# Reshaping a nanobody against an Acinetobacter SH3 domain-containing protein

The surface this nanobody covers on its target, an SH3 domain-containing protein from Acinetobacter, is built from strands and loops, with aromatic side chains set among polar and charged ones. All structures and binding effects described here are predictions from computation, not experimental results.

Target sequence: MKFKVIKKYESQYKKPIVVTCGTKIEIGLEDEQWKGWFFCKTHDNRGWIPKQVIDFKSDTEGLIIKDYTAKELDAKKGDLIEKIVELNEWIWGVNQSTLDKGWIPLDVLQKCIEDK

Starting nanobody: QVQLQESGGGLVQAGGSLRLSCAKSGRTLGLNTMGWFRQAPGKEREFVAAIDLPEGITNYADSVKGRFTILRDKGMNTAYLQMNSLEPEDTAVYYCAAAYDLSSTESEYNFWGQGTQVTVSS

Folding the sequences together gives this model.
């Protein structure tokens, strides 16, 4: 499924959190505007992680159950993004112009109408 | 994409108080720090205070400790600077800025507001 970028999105997030399956995390606040995103910490990093990749052991401790990175996707207005997964008002997708992958919020995207 | 808008500046008598606000519009997964810098006429821009929005960890310049408090709202898109016991040397343009990590270093801040004037009269 493809989305058209309707607003430029650029990130200068130099050290996005990267976690692998089995990583222990400290779980912090859920984002009040973007439900399902939790602010988490590892030994050497911190960042927003979607609940779908977290096995919650308690309110403050969990395990990562699927490899995840908070890397964001740079995109220009008019670019086409191929959706891989959609979580909590963001997509993990591929920019068809650059072949780069990352998270991009739905609020800068417009769903393409099915081909005719 | 990310835009920062300051408000709350103005003229105040020495010893008085002001609260500045900075609203962040647009969103990234990593832009978690908001800070304040100021620039007095003829001076270099200097760090004032910063807050890590998700955890509330703060950092202050020595010159404002005990007088200024940086605060956040629960929506994680607004920071405030409560300025008490204002002195004429606090007169400056105050800039809001956003960064990916808590820092007192200007070059770590990726997004900047246009500034708001604070004038403290004797």
């Amino acid at each position: 499924m493809k989305f058209k970028v309707i607003k430029k999105y650029e990130s200068q997030y130099k050290k996005p959190i990267v976690v692998t399956c089995g990583t222990k995390i400290e779980i912090g606040l859920e984002d009040e505007q973007w439900k399902g995103w939790f602010f988490c910490k590892t030994h050497d990093n911190r960042g927003w992680i979607p609940k779908q990749v977290i096995d919650f052991k308690s309110d403050t401790e969990g395990l990562i159950i699927k490899d995840y990175t908070a890397k964001e996707l740079d995109a220009k207005k008019g670019d086409l993004i191929e959706k891989i997964v959609e979580l909590n008002e963001w997509i993990w997708g591929v920019n068809q112009s650059t072949l780069d992958k990352g998270w991009i919020p739905l609020d800068v995207l417009q769903k393409c109408i099915e081909d005719k | 994409q990310v835009q920062l808008q300051e408000s709350g500046g103005g003229l105040v008598q020495a010893g008085g108080s002001l609260r500045l606000s900075c609203a962040k519009s647009g969103r990234t997964l990593g832009l978690n720090t908001m800070g304040w810098f100021r620039q007095a006429p003829g001076k270099e821009r200097e760090f004032v205070a910063a807050i890590d929005l998700p955890e509330g960890i703060t950092n202050y310049a020595d010159s404002v400790k005990g007088r200024f408090t940086i605060l956040r709202d629960k929506g994680m898109n607004t920071a405030y600077l409560q300025m008490n016991s204002l002195e004429p040397e606090d007169t400056a343009v105050y800039y809001c800025a956003a960064a990916y990590d808590l820092s007192s270093t200007e070059s770590e801040y990726n997004f900047w507001g246009q500034g708001t004037q604070v004038t403290v009269s004797s």

Numbering runs sequentially along each chain, without an antibody scheme. At the start, binder CDR1 lies against the target's tryptophans, CDR2 meets target F39, K41 and R46, and CDR3 reaches target Q12 and Y13. Every replacement is in the binder, and each design is compared with the template, the best design so far.

## Y29, D32 and E101

With L to Y at position 29, N to D at 32 and D to E at 101, predicted affinity falls sharply, and no reliable pose emerges. In CDR1 of the template, L29 packs against target W37, W90 and W103, and N32 hydrogen-bonds to target W48. Either could be sensitive to added bulk or charge, whereas CDR3's D101 has no steady contact.

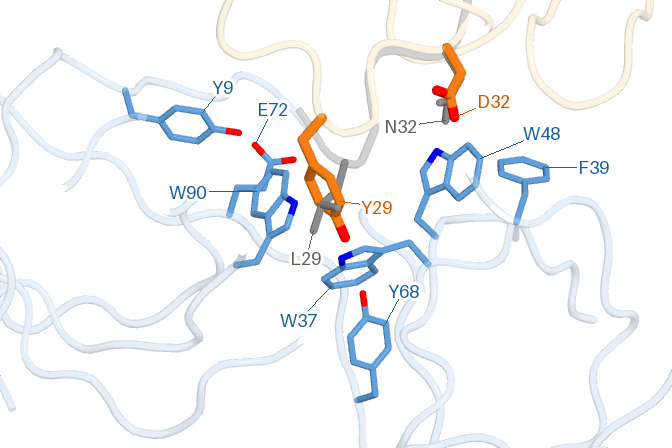
Binder Y29 and D32 laid onto the template's pose near target W37, W48 and W90, with old side chains gray, new ones orange and target residues blue. Throughout, dashed lines are the polar contacts of just the one model drawn; the description keeps to bonds found in a majority of the models.

## K29, I54 and L110

L to K at position 29, P to I at 54 and N to L at 110 bring a steep fall in predicted affinity, leaving the placement uncertain. Lysine introduces charge at a largely hydrophobic contact, and leucine cannot reproduce N110's hydrogen bond from CDR3 to target Q12.

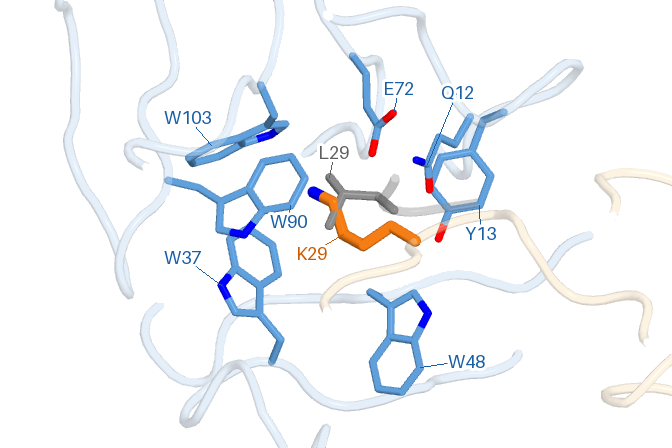
L to K at position 29, with target W37, W90 and W103.

## P29, S54 and D110

Predicted affinity falls heavily with L to P at position 29, P to S at 54 and N to D at 110. The pose is unresolved. Proline lacks a backbone NH, which may disturb the bond to target E72, while serine offers less nonpolar surface where CDR2's P54 meets target F39 and W48.

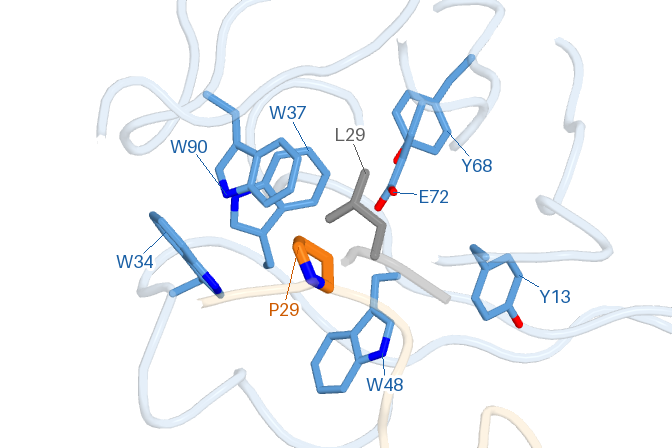
L to P at position 29, with target W37, E72 and W90.

## T26, H100 and E101

With G to T at position 26, Y to H at 100 and D to E at 101, predicted affinity rises. G26 in CDR1 had no steady partner, but T26 packs on target Y9 and hydrogen-bonds to target D107. H100 keeps the tyrosine's contacts with target Q12 and Y13 and adds a bond to the backbone of target S11. The longer E101 reaches target R46 in a salt bridge.

These gains plausibly outweigh the loss of binder N110's hydrogen bond, though none is tested alone. This design becomes the template.

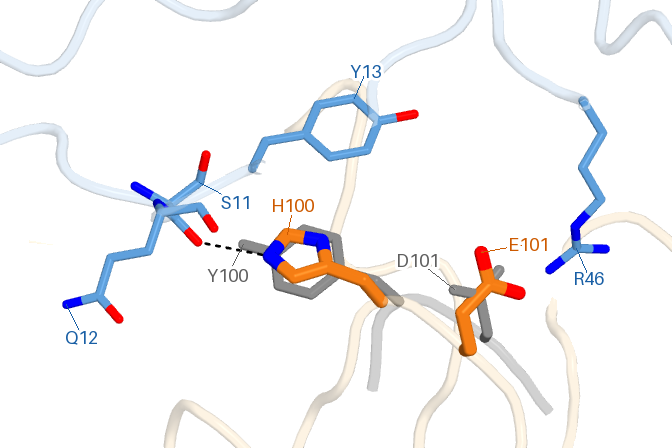
Y to H at position 100 and D to E at 101, with target S11, Q12, Y13 and R46.

## F28, M29 and Y111

T to F at position 28, L to M at 29 and F to Y at 111 make predicted affinity fall steeply, with no dependable pose. Template T28 rests on target Y9 and F111 on target S11, so larger side chains may crowd the interface.

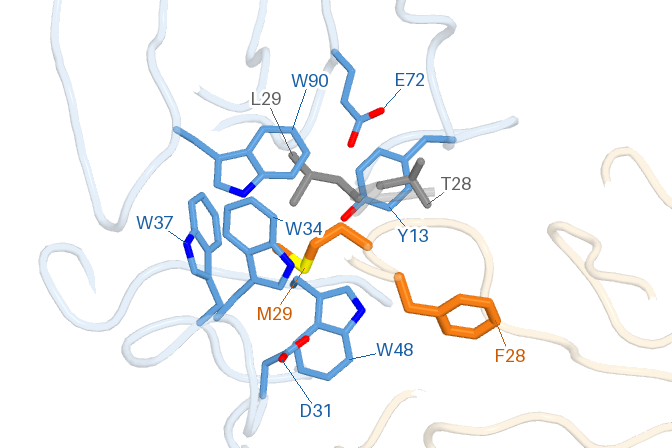
T to F at position 28 and L to M at 29, with target W37, W48 and W90.

## F29, Y100 and G101

For L to F at position 29, H to Y at 100 and E to G at 101, the fall in predicted affinity is large and the binding mode unclear. Glycine cannot form the salt bridge to target R46, but the starting design docks with Y100 and without that bridge, which casts some suspicion on F29.

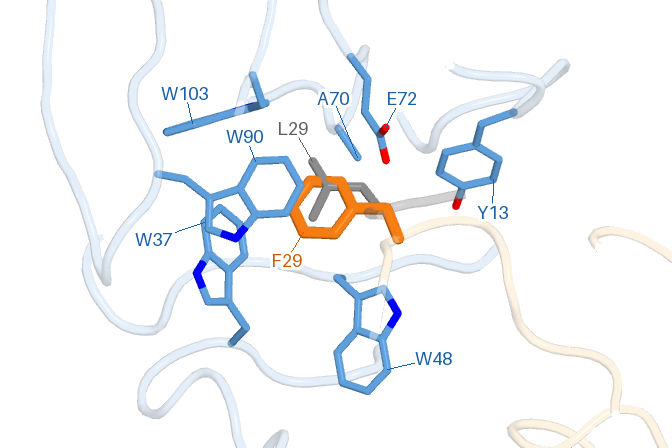
L to F at position 29, with target W37, W90 and W103.

## Y28, M32 and W52

Predicted affinity falls sharply after T to Y at position 28, N to M at 32 and D to W at 52. No trustworthy pose remains. Methionine is a poor substitute in N32's hydrogen bond to target W48, and tryptophan removes the CDR2 charge that pairs with target R46.

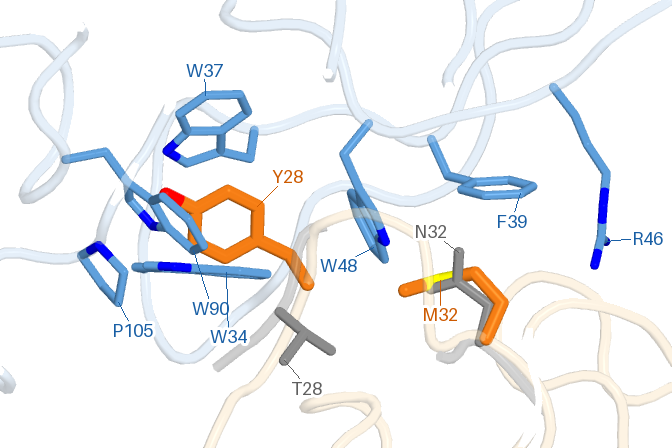
T to Y at position 28 and N to M at 32, laid onto the template's pose near target R46 and W48.

## T31, D55 and T100

L to T at position 31, E to D at 55 and H to T at 100 give a marked fall in predicted affinity and an uncertain pose. All three shorten a contacting side chain. L31 and H100 lie against target S11, and aspartate may not reach target K41 and R46 as CDR2's E55 does.

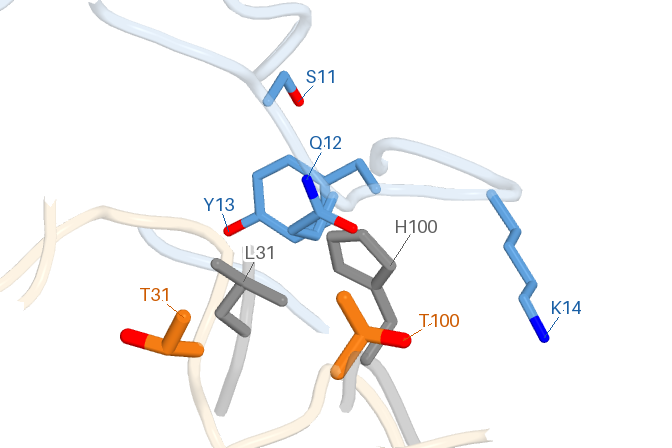
L to T at position 31 and H to T at 100, with target S11, Q12 and Y13.

## H28, W29 and L52

With T to H at position 28, L to W at 29 and D to L at 52, predicted affinity falls far and the docking is unreliable. Tryptophan may be too large for the leucine's site, and L52 cannot pair with target R46.

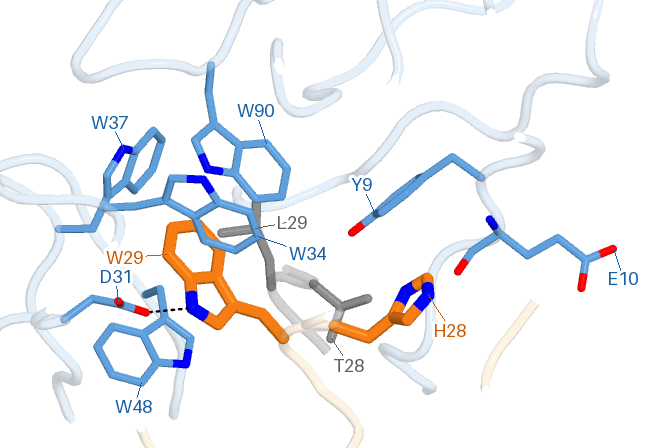
T to H at position 28 and L to W at 29, with target Y9, W37 and W90.

## R26, V29 and L32

A steep fall in predicted affinity follows T to R at position 26, L to V at 29 and N to L at 32. The pose is in doubt. Valine has less reach among the target's tryptophans, and L32 has no polar group for target W48.

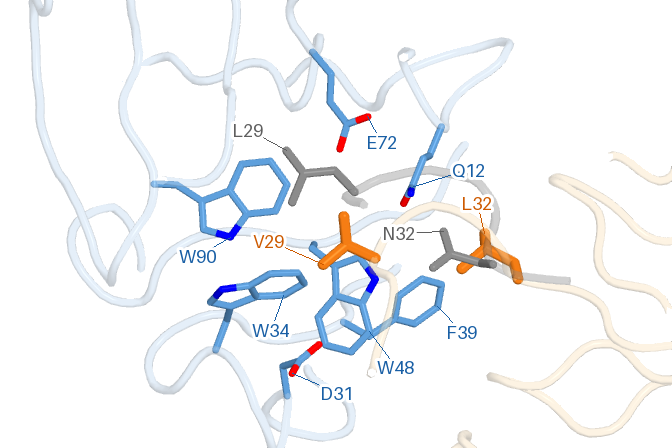
L to V at position 29 and N to L at 32, with target W48 and W90.

## E52, N100 and L110

D to E at position 52, H to N at 100 and N to L at 110 make predicted affinity fall heavily, without a settled pose. N110 only grazes target Q12 in this template, so the likelier causes are altered geometry at target R46 or the loss of the ring packed against target Y13.

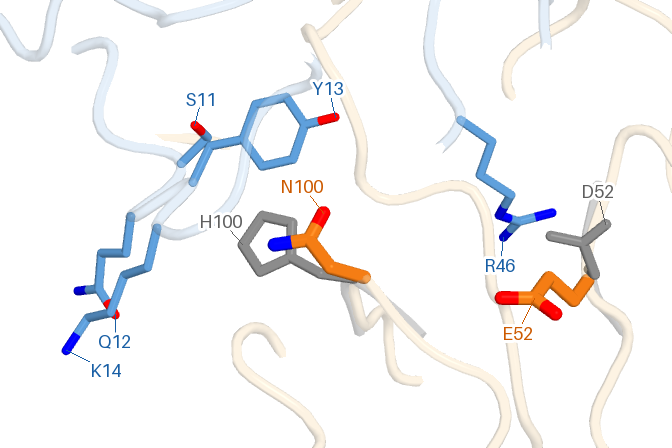
D to E at position 52 and H to N at 100, laid onto the template's pose near target Q12, Y13 and R46.

## W28, Y29 and V54

Predicted affinity falls steeply with T to W at position 28, L to Y at 29 and P to V at 54. The binder cannot be placed with confidence. Adjacent large rings may crowd CDR1, while losing proline could loosen CDR2 against target F39 and W48.

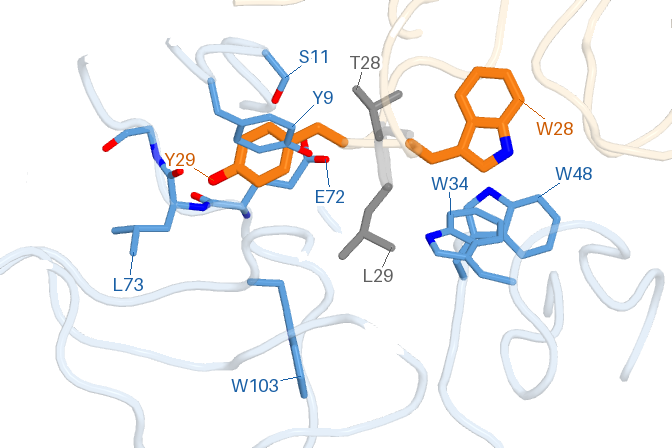
T to W at position 28 and L to Y at 29, laid onto the template's pose near target Y9, W48 and W103.

## I26, Y27 and N29

With T to I at position 26, R to Y at 27 and L to N at 29, predicted affinity falls sharply. The binder docks in a shifted pose. I26 loses threonine's contacts, and Y27 trades a backbone bond to target Y9 for a hydrogen bond to target D31. N29 bonds to target W48 and E72 but gives up packing on target W37, W90 and W103. The new polar contacts apparently cannot repay those losses.

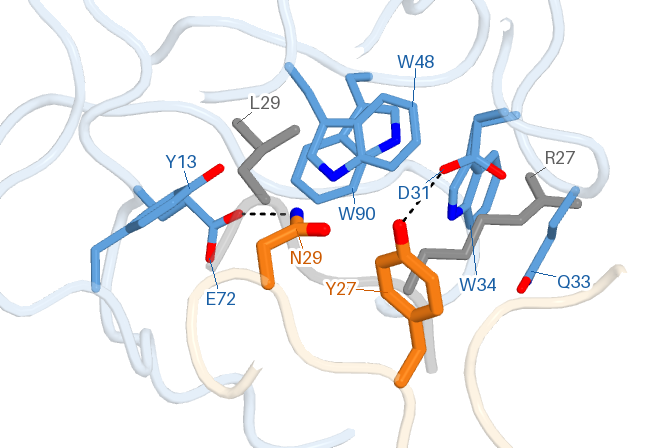
R to Y at position 27 and L to N at 29, with target D31, W34, W48 and E72.

## Y29, D32 and L56

With L to Y at position 29, N to D at 32 and G to L at 56, predicted affinity rises. The pose shifts, and Y29 leaves the leucine's contacts with target A70, E72 and W103. It keeps target Y13, W37, W48 and W90, adds target W34 and hydrogen-bonds to target D31. Tyrosine suits an aromatic site with an acidic edge. Binder D32 exchanges the bond to target W48 for a salt bridge with target R46, while T26 switches to target K7 and R27 bonds to target Q33.

L56, in CDR2, makes no steady contact. Yet Y29 and D32 fared badly in the first design, which lacked T26, H100 and L56, so their value appears to depend on context. This design becomes the template.

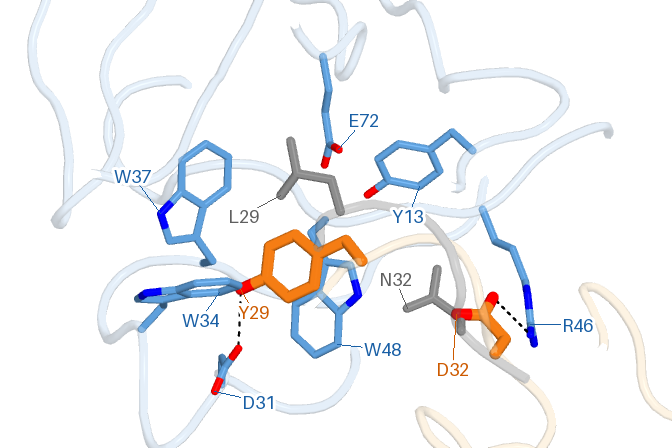
L to Y at position 29 and N to D at 32, with target D31, W34, W37 and R46.

## P31, I54 and Y55

L to P at position 31, P to I at 54 and E to Y at 55 produce a large fall in predicted affinity and no credible pose. Tyrosine removes the salt bridges to target K41 and R46, and the proline changes may reshape both loops.

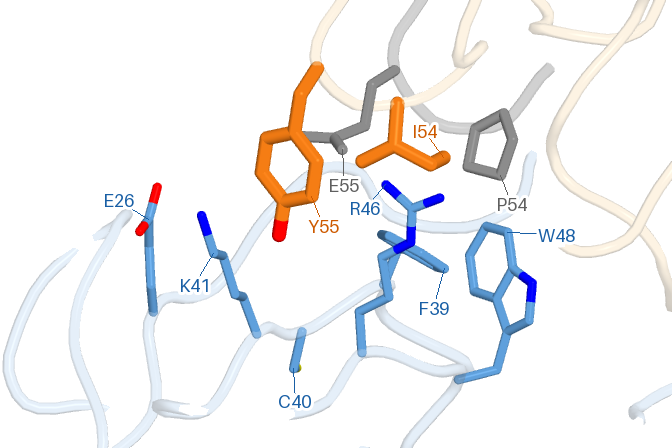
P to I at position 54 and E to Y at 55, with target F39, K41 and R46.

## S26, F29 and F30

Predicted affinity falls heavily with T to S at position 26, Y to F at 29 and G to F at 30. The placement is uncertain. F29 lacks the hydroxyl for target D31, and a ring may not fit where G30 skims target Q12 and Y13.

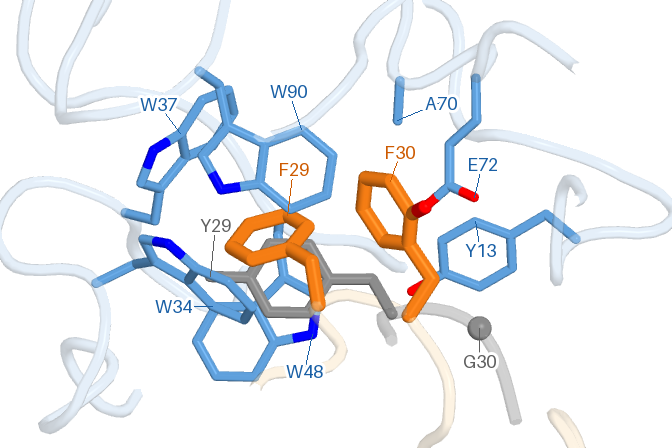
Y to F at position 29 and G to F at 30, with target Y13, W34 and W37.

## N29, F31 and T55

With Y to N at position 29, L to F at 31 and E to T at 55, predicted affinity falls sharply and the pose is unresolved. The design gives up both the ring among the target's tryptophans and the charge facing target K41 and R46.

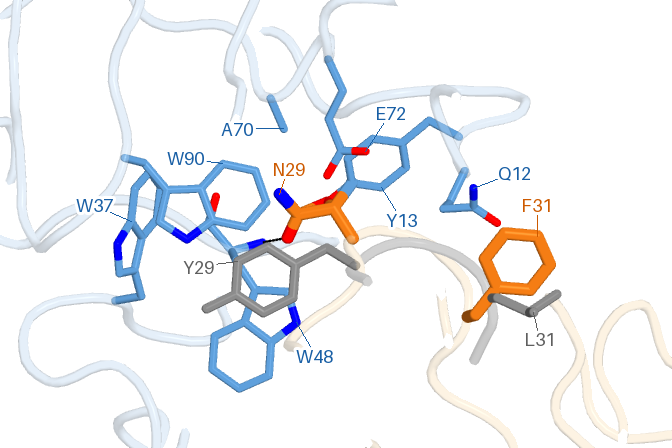
Y to N at position 29 and L to F at 31, with target Q12, W37 and W90.

## Y27, R28 and F30

R to Y at position 27, T to R at 28 and G to F at 30 lead to a steep fall in predicted affinity, with no reliable docking. R27's bond to target Q33 is put at risk, and the added bulk may crowd target Q12.

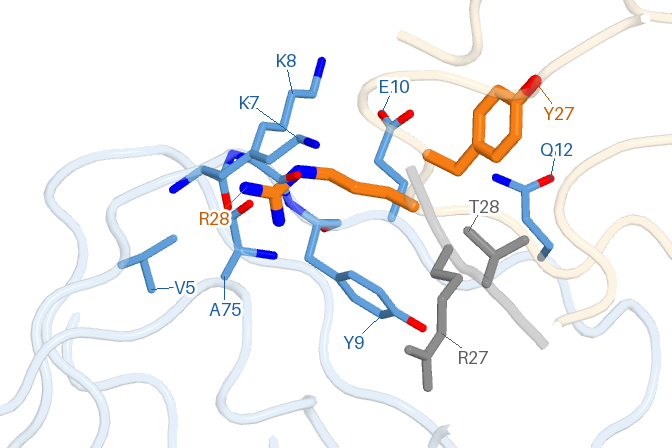
R to Y at position 27 and T to R at 28, laid onto the template's pose near target Y9 and Q12.

## The design with T26, Y29, D32, L56, H100 and E101

The best design carries these replacements. Its modelled interface is confident, and its predicted affinity is far above that of the start.

Final nanobody: QVQLQESGGGLVQAGGSLRLSCAKSTRTYGLDTMGWFRQAPGKEREFVAAIDLPELITNYADSVKGRFTILRDKGMNTAYLQMNSLEPEDTAVYYCAAAHELSSTESEYNFWGQGTQVTVSS

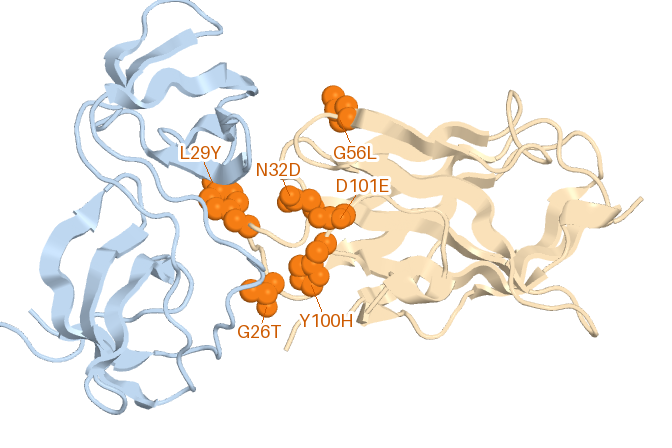
The final complex, with the target pale blue, the binder pale orange and the changed side chains as orange spheres.

## What the predictions favor

The predictions favor a hydrophobic or aromatic side chain at binder position 29 among the target's tryptophans, with tyrosine also reaching target D31 in the right context. They favor acidic side chains at binder positions 32, 52 and 55 around target R46, with E55 also pairing with target K41. Binder P54 covers target F39 and W48, while T26, R27 and H100 hydrogen-bond to target K7, Q33 and the Q12 backbone, respectively.

They disfavor designs with bulky residues at binder positions 28 or 30, without the acids at 52 or 55, or without proline at 54. Because replacements always come in groups, these preferences are inferences, and one that fares badly in one setting may still suit another.